Biochemist: We have an antibody Fv designed against a NusG-like N-terminal domain-containing protein.

The target: MIESNKNWYAIYVRSRSEKKVAIELDATGIDYYLPIIRVLKTWSDRKKWIEEPLFKSYIFVNIDQSEFYKAINIPNSVRYISFEGKAVVIPPQQIEAIKYFLEEINPPQVDEMEMKKGMKVEIILGNLTGLKGELIELNGKERVKIRIDVVNKSITLQIPKNKLKVIK

The starting design: VH: QVQLVQSGAEVKKPGSSVKVSCKASGGSFSFTTIHWVRQAPGQGLEWMGEIMVILGFTDYNQRFKGRVTITADESTSTAYMELSSLRSEDTAVYYCARTALDDYIDAMDIWGQGTLVTVSS VL: DIVMTQTPLSLSVTPGQPASISCRSSQSLVDDYGINWLHWYLQKPGQSPQLLIYEVSNRYSGVPDRFSGSGSGTDFTLKISRVEAEDVGVYYCMQDLDRPYTFGQGTKLEIK

Modelled complex:
Amino acid sequence: MIESNKNWYAIYVRSRSEKKVAIELDATGIDYYLPIIRVLKTWSDRKKWIEEPLFKSYIFVNIDQSEFYKAINIPNSVRYISFEGKAVVIPPQQIEAIKYFLEEINPPQVDEMEMKKGMKVEIILGNLTGLKGELIELNGKERVKIRIDVVNKSITLQIPKNKLKVIK
Amino acid sequence: QVQLVQSGAEVKKPGSSVKVSCKASGGSFSFTTIHWVRQAPGQGLEWMGEIMVILGFTDYNQRFKGRVTITADESTSTAYMELSSLRSEDTAVYYCARTALDDYIDAMDIWGQGTLVTVSS
Amino acid sequence: DIVMTQTPLSLSVTPGQPASISCRSSQSLVDDYGINWLHWYLQKPGQSPQLLIYEVSNRYSGVPDRFSGSGSGTDFTLKISRVEAEDVGVYYCMQDLDRPYTFGQGTKLEIK
């Protein structure tokens, strides 16, 4: 079985070169990820949505040993993020957490249902997927507190609204 | 309210180490960068380094290379800064500060109260 | 390292009068998107620094509109249209375009 031994790494790039490096990585056929956040900025005499790197001076690559030098030789790439002289392998779960975070903070479509105290909910993302509970507190606009009954106890969690669905 | 609360003042001897804590509350800790900034008596502000909490990536001001270690513990929402091989010149107030990644204010907007570290023989 | 230079280093201002502080960087602070990565902080006596203005001209939450910032590239200015007693402290400009991040020397504002 020929399976790629690819791992995720972070490359430190020159400031303001993240998108240029991404273009070159793409052209080279290297699997990469540049997290982009959309922000509203005042631009001269108007407001404009701008797409910026979420992490300034960083880009992620999913590469095997044969691609290691090719990826770092892209113009404006400086070094791999390393610990004790070895490039740090990034767990795929952290890459997925970043992607999930960006989905949360991008402008959403109009909400289809307002959450209210007492509603039944189910966790639909993450390690607790499938657990059911009840909304007990609305803490700001993005997070809620839910109660999950376990044996003779209730466990209270603060959890993002987008990890829940309301159960009818 | 987002807050950063730091550990208390310390008195240290030259050659020893100090570890200052910075506990966050009231917001997301994982999607922040925690910075450490120091201020010697009567002096200005000096950036020491940072930690990007979600990934654990650190960057250090080269002036402190080899002496500063910044860590974070997501389970307790606490960042730490350890400064080793202390000298009298390291006597300063040490601040933690945060930048939120989920906000378009991309600046250090919340600061801890500061921790005085005195290095004397 | 980007060097941040403030002038003056000290100001003494009669209440109600304007004040102006200059900050100059050794390199342009503008990114490819036209954003200048320059911020202003105020440290009141005995307090931690607090964010005053971010990205040149945006006032942080709770900052009075008598504070304004301007500039681009390498030259930036903080203005206070009418200085009040609560404005005393040390003002710092700061860049976070490139690591290590750096502050100006500070400008001490006092009331005459």

How does it sit?

Structural biologist: Heavy and light residues are the antibody's, numbered sequentially along each chain. Heavy Met52, Leu55 and Phe57 in CDR-H2 cover a largely hydrophobic patch that includes target Phe55, Tyr58 and Phe60, with CDR-H3 alongside. The light chain meets more polar ground, including target Ser15, Arg16, Lys19 and Lys41. All structures and binding effects here are computed, not measured, and may be mistaken.

Biochemist: Say we put light D32Q into the binder. Gain, loss, or no real change in binding?

Structural biologist: No real change is predicted. In CDR-L1, Asp32 rests against target Arg16, whereas glutamine only grazes target Arg16 and Lys19. That contact and charge seem dispensable, and the starting design remains our template.

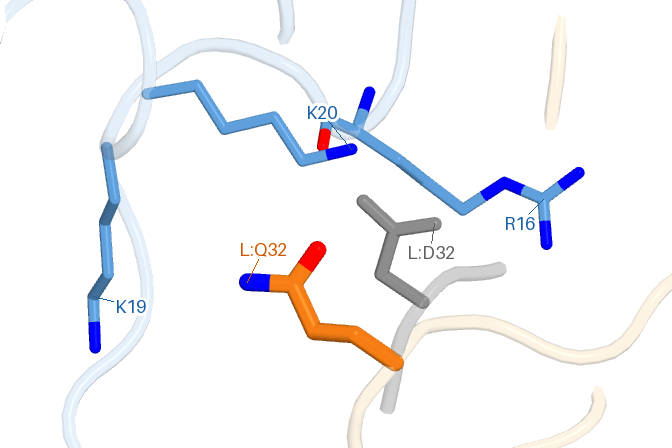
Light D32Q, with the old side chain in gray, the new one in orange, and target Arg16, Lys19 and Lys20 in blue. In every panel, a dashed line is a polar contact in that particular model; the discussion ignores those that don't recur across predictions.

Biochemist: Does the heavy D102F mutant lose or gain affinity relative to the template?

Structural biologist: Neither, as modelled. The CDR-H3 aspartate already lies against target Phe101. Phenylalanine keeps that contact and reaches target Ile105, but the extra hydrophobic contact brings no evident benefit.

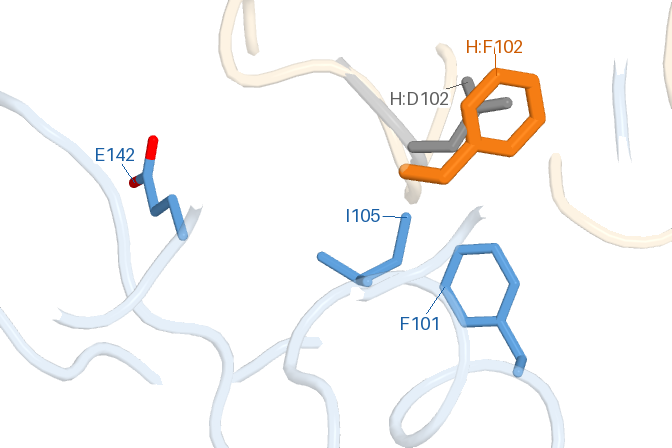
Heavy D102F with target Phe101, Ile105 and Glu142.

Biochemist: How would heavy M52E alter engagement with the target?

Structural biologist: It leaves predicted engagement about the same. Methionine touches target Phe55 and Tyr58; glutamate keeps only the former, and heavy Leu55 loses touch with target Gln94. The template keeps methionine.

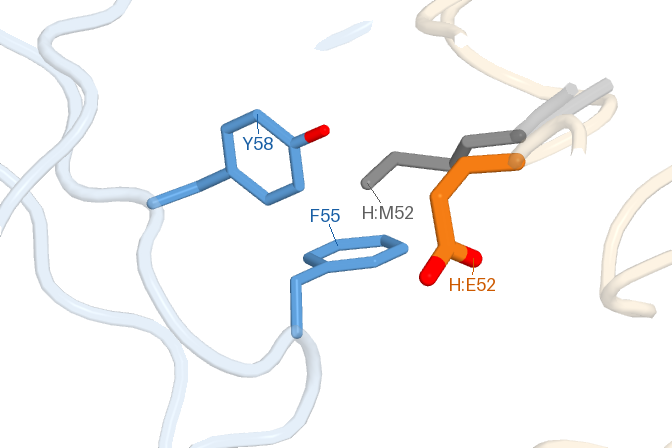
Heavy M52E with target Phe55 and Tyr58.

Biochemist: Suppose we introduce light G34F. Gain, loss, or no real change?

Structural biologist: No real change in computed binding. This CDR-L1 glycine hardly reaches target Trp43, while phenylalanine settles against it. However, heavy Tyr104 loses target Val39 and light Asp32 loses target Arg16, so the effects may cancel.

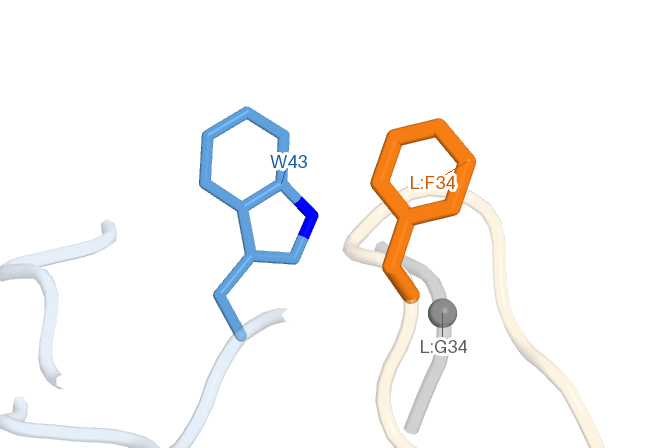
Light G34F with target Trp43.

Biochemist: Does light Y33D lose or gain affinity?

Structural biologist: It gains predicted affinity and becomes the template. The CDR-L1 tyrosine lies against target Lys19, Ile50, Glu52 and Pro53. Aspartate keeps the Ile50 contact, forms a salt bridge with Lys19 and makes a backbone hydrogen bond to target Trp43. Pairing with the lysine's charge plausibly outweighs losing the ring.

The surroundings shift too, which may contribute. Light Trp37 meets target Arg16, light Arg99 hydrogen-bonds to target Ser57, and light Asp31 no longer sits near the like charge of target Glu52. Meanwhile, heavy Leu101 loses target Phe101, and light Val30 loses its backbone bond to target Arg16.

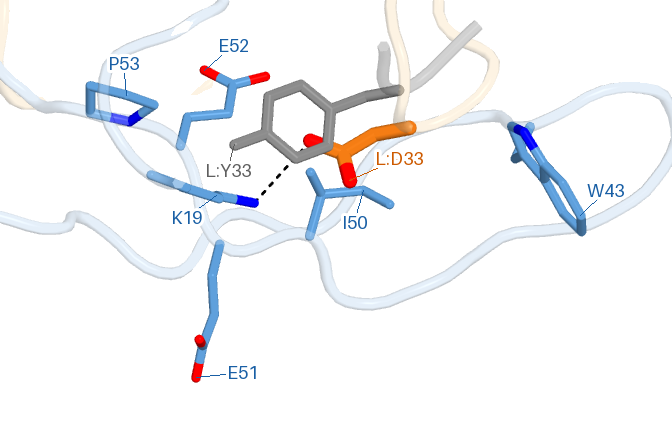
Light Y33D with target Lys19, Trp43, Ile50, Glu52 and Pro53.

Biochemist: What would heavy L55H do to engagement?

Structural biologist: It weakens predicted engagement greatly. Leucine nestles against target Phe55, Phe60 and Gln94. The histidine mutant has no reliable placement on the target, so its contacts are unknown. My inference is that a polar ring suits this greasy spot poorly. Leucine stays.

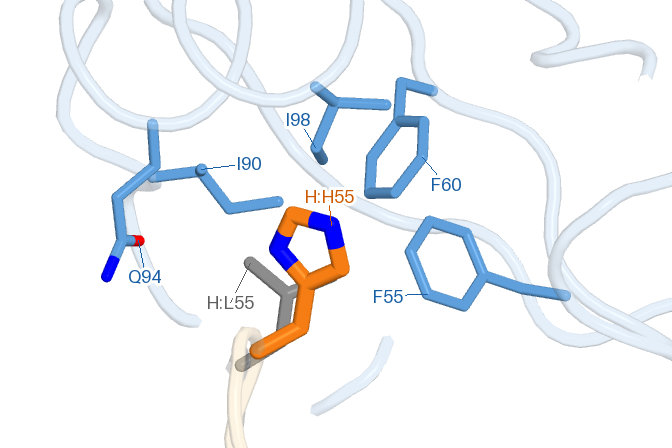
Heavy L55H laid onto the template's pose, with target Phe55, Phe60, Ile90, Gln94 and Ile98.

Biochemist: Say we make light G34S. Gain, loss, or no real change?

Structural biologist: No real change is expected. Serine, like glycine, just brushes target Trp43. A salt bridge appears between heavy Asp106 and target Lys56 without evident benefit, so the template keeps glycine.

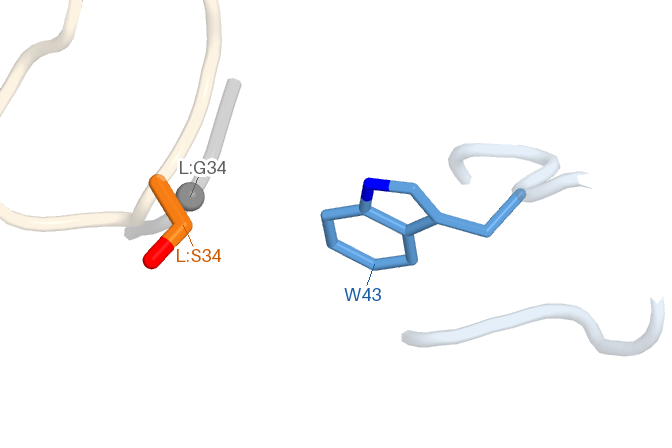
Light G34S with target Trp43.

Biochemist: Would heavy G26A lower or raise affinity?

Structural biologist: Neither, by prediction. This CDR-H1 glycine only skims target Gln158, and alanine makes no consistent contact, so the position seems peripheral. The bridge from heavy Asp106 to target Lys56 appears here too.

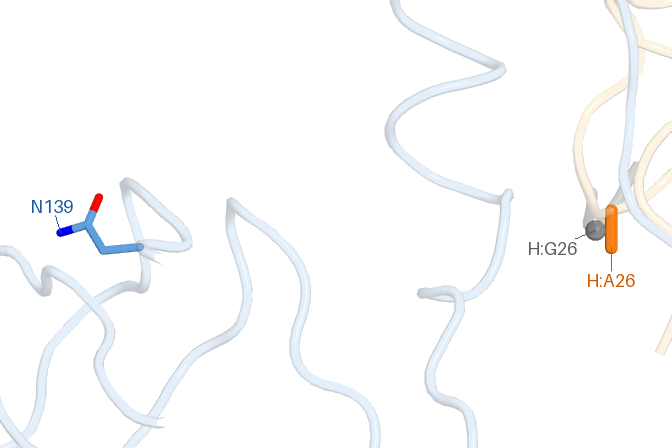
Heavy G26A with target Asn139.

Biochemist: How would light R99T affect engagement?

Structural biologist: It weakens modelled engagement. From CDR-L3, arginine hydrogen-bonds to target Ser57 and the backbone of target Lys56. Threonine loses both bonds and has only a glancing contact with target Tyr12. It is probably too short to span the gap, and arginine stays.

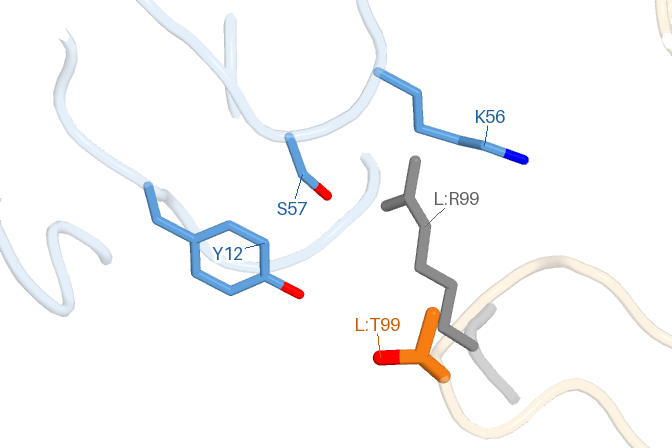
Light R99T with target Tyr12, Lys56 and Ser57.

Biochemist: Suppose we build in heavy L55I. Gain, loss, or no real change?

Structural biologist: No real change in predicted binding. Isoleucine gives up target Gln94 but keeps target Phe55 and Phe60, and heavy Phe57 now also meets that Phe60. Set beside histidine, this suggests that hydrophobic character matters more than exact branching. The template keeps leucine.

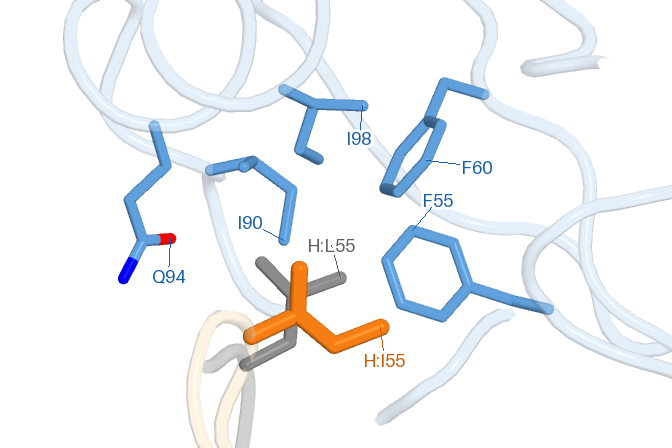
Heavy L55I with target Phe55, Phe60, Ile90, Gln94 and Ile98.

Biochemist: Does heavy L101I lose or gain affinity against the template?

Structural biologist: Neither gain nor loss is predicted. This CDR-H3 leucine touches target Phe55; isoleucine keeps that and adds target Leu54, while heavy Asp106 again pairs with target Lys56. Either side chain appears to serve, and leucine stays.

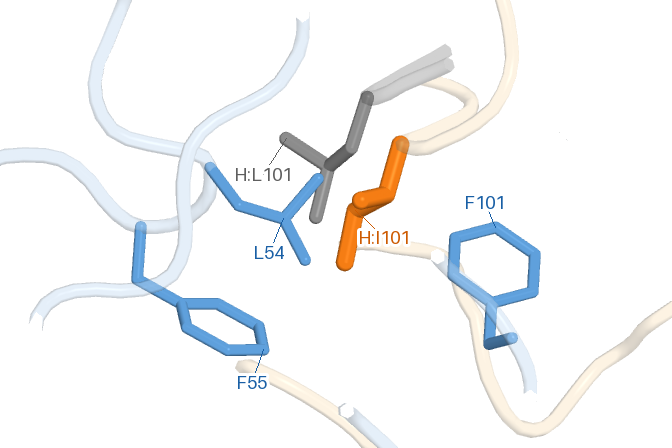
Heavy L101I with target Leu54, Phe55 and Phe101.

Biochemist: How would engagement respond to heavy I54F?

Structural biologist: It is predicted to strengthen, and this mutant becomes the template. In CDR-H2, isoleucine touches target Phe55 and makes a backbone hydrogen bond to target Gln94. Phenylalanine keeps the bond but lies along target Gln94, Ala97 and Ile98 instead. The broader ring probably covers that helical surface better.

Nearby, heavy Met52 gains target Lys56 and heavy Phe57 gains target Phe60, while heavy Leu55 loses target Gln94. The heavy Asp106 bridge also forms, but its appearance in neutral mutants makes it an unlikely explanation alone.

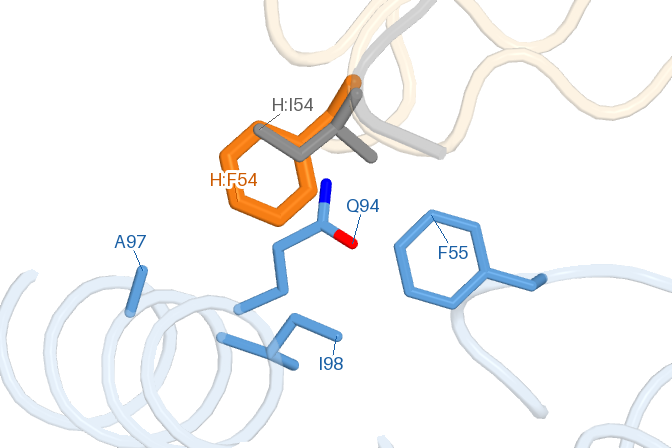
Heavy I54F with target Phe55, Gln94, Ala97 and Ile98.

Biochemist: Say we put heavy M52E into this template. Gain, loss, or no real change?

Structural biologist: A predicted loss, so methionine stays. It now touches target Phe55, Lys56 and Tyr58, and glutamate retains only Phe55. Heavy Phe57 also loses target Phe60, and heavy Tyr104 loses a backbone hydrogen bond to target Lys41. Since the starting design tolerates the same change, charge alone can't explain it. Methionine may matter more once the surrounding packing has shifted.

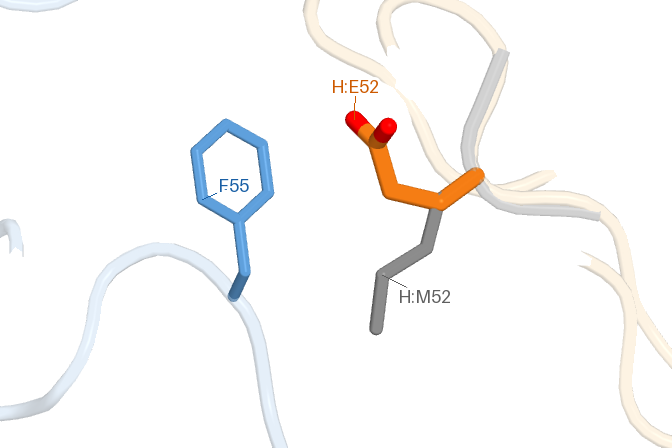
Heavy M52E with target Phe55, the template laid onto the mutant's pose.

Biochemist: Does light L97Y lose or gain affinity?

Structural biologist: It gains computed affinity and is carried forward. At this CDR-L3 position, both leucine and tyrosine lean on target Arg16 and make a backbone hydrogen bond to it. Elsewhere, light Arg99 gains a hydrogen bond to target Tyr12. That may help, as might an aromatic ring beside arginine's positive charge, but the contacts don't settle the cause.

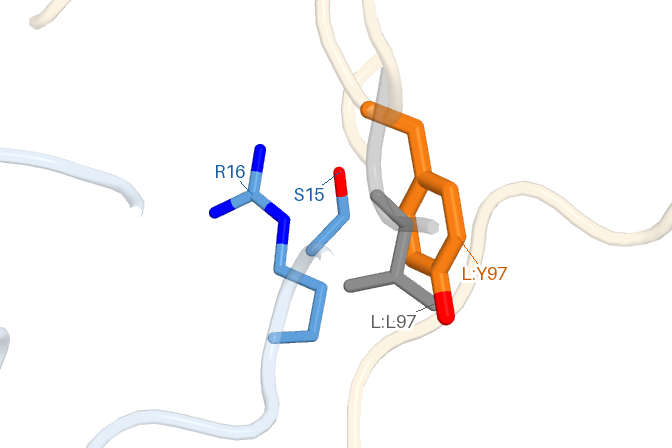
Light L97Y with target Ser15 and Arg16.

Biochemist: Which design comes out best overall?

Structural biologist: The one combining heavy I54F with light Y33D+L97Y. Its predicted binding is far better than the starting design's, and its interface is confidently modelled.

Its sequence: VH: QVQLVQSGAEVKKPGSSVKVSCKASGGSFSFTTIHWVRQAPGQGLEWMGEIMVFLGFTDYNQRFKGRVTITADESTSTAYMELSSLRSEDTAVYYCARTALDDYIDAMDIWGQGTLVTVSS VL: DIVMTQTPLSLSVTPGQPASISCRSSQSLVDDDGINWLHWYLQKPGQSPQLLIYEVSNRYSGVPDRFSGSGSGTDFTLKISRVEAEDVGVYYCMQDYDRPYTFGQGTKLEIK

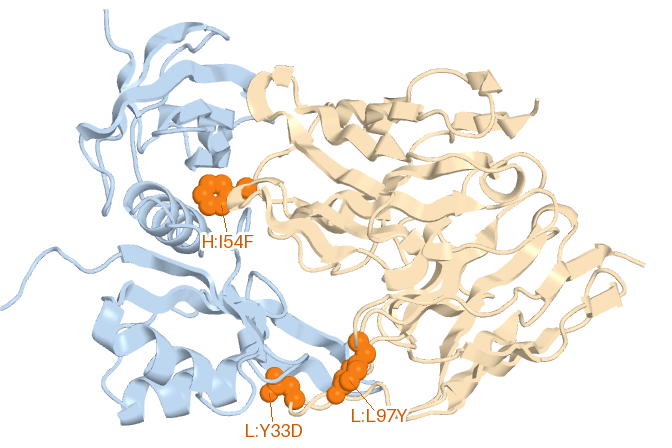
The whole final complex, with the target in pale blue, the binder in pale orange and the side chains that differ from the start as orange spheres.

Biochemist: So what does this target want from a binder?

Structural biologist: The predictions favor a hydrophobic CDR-H2 over target Phe55, Tyr58, Phe60 and the adjoining helix. That means methionine at heavy 52, phenylalanine at heavy 54, and leucine or isoleucine at heavy 55. Heavy Phe31 and Phe57 extend that surface, though no mutant tests them.

On the light chain, they favor well-matched polar partners: aspartate at 33 for target Lys19, tyrosine at 97 beside target Arg16, and a long arginine at 99 to hydrogen-bond with target Tyr12, Ser57 and the Lys56 backbone.

They argue against histidine at heavy 55, threonine at light 99 and, once light Asp33 and heavy Phe54 are present, glutamate at heavy 52. Extra aromatic bulk at heavy 102 or light 34 makes new contacts without a predicted gain, so where a ring goes seems to matter more than simply adding one.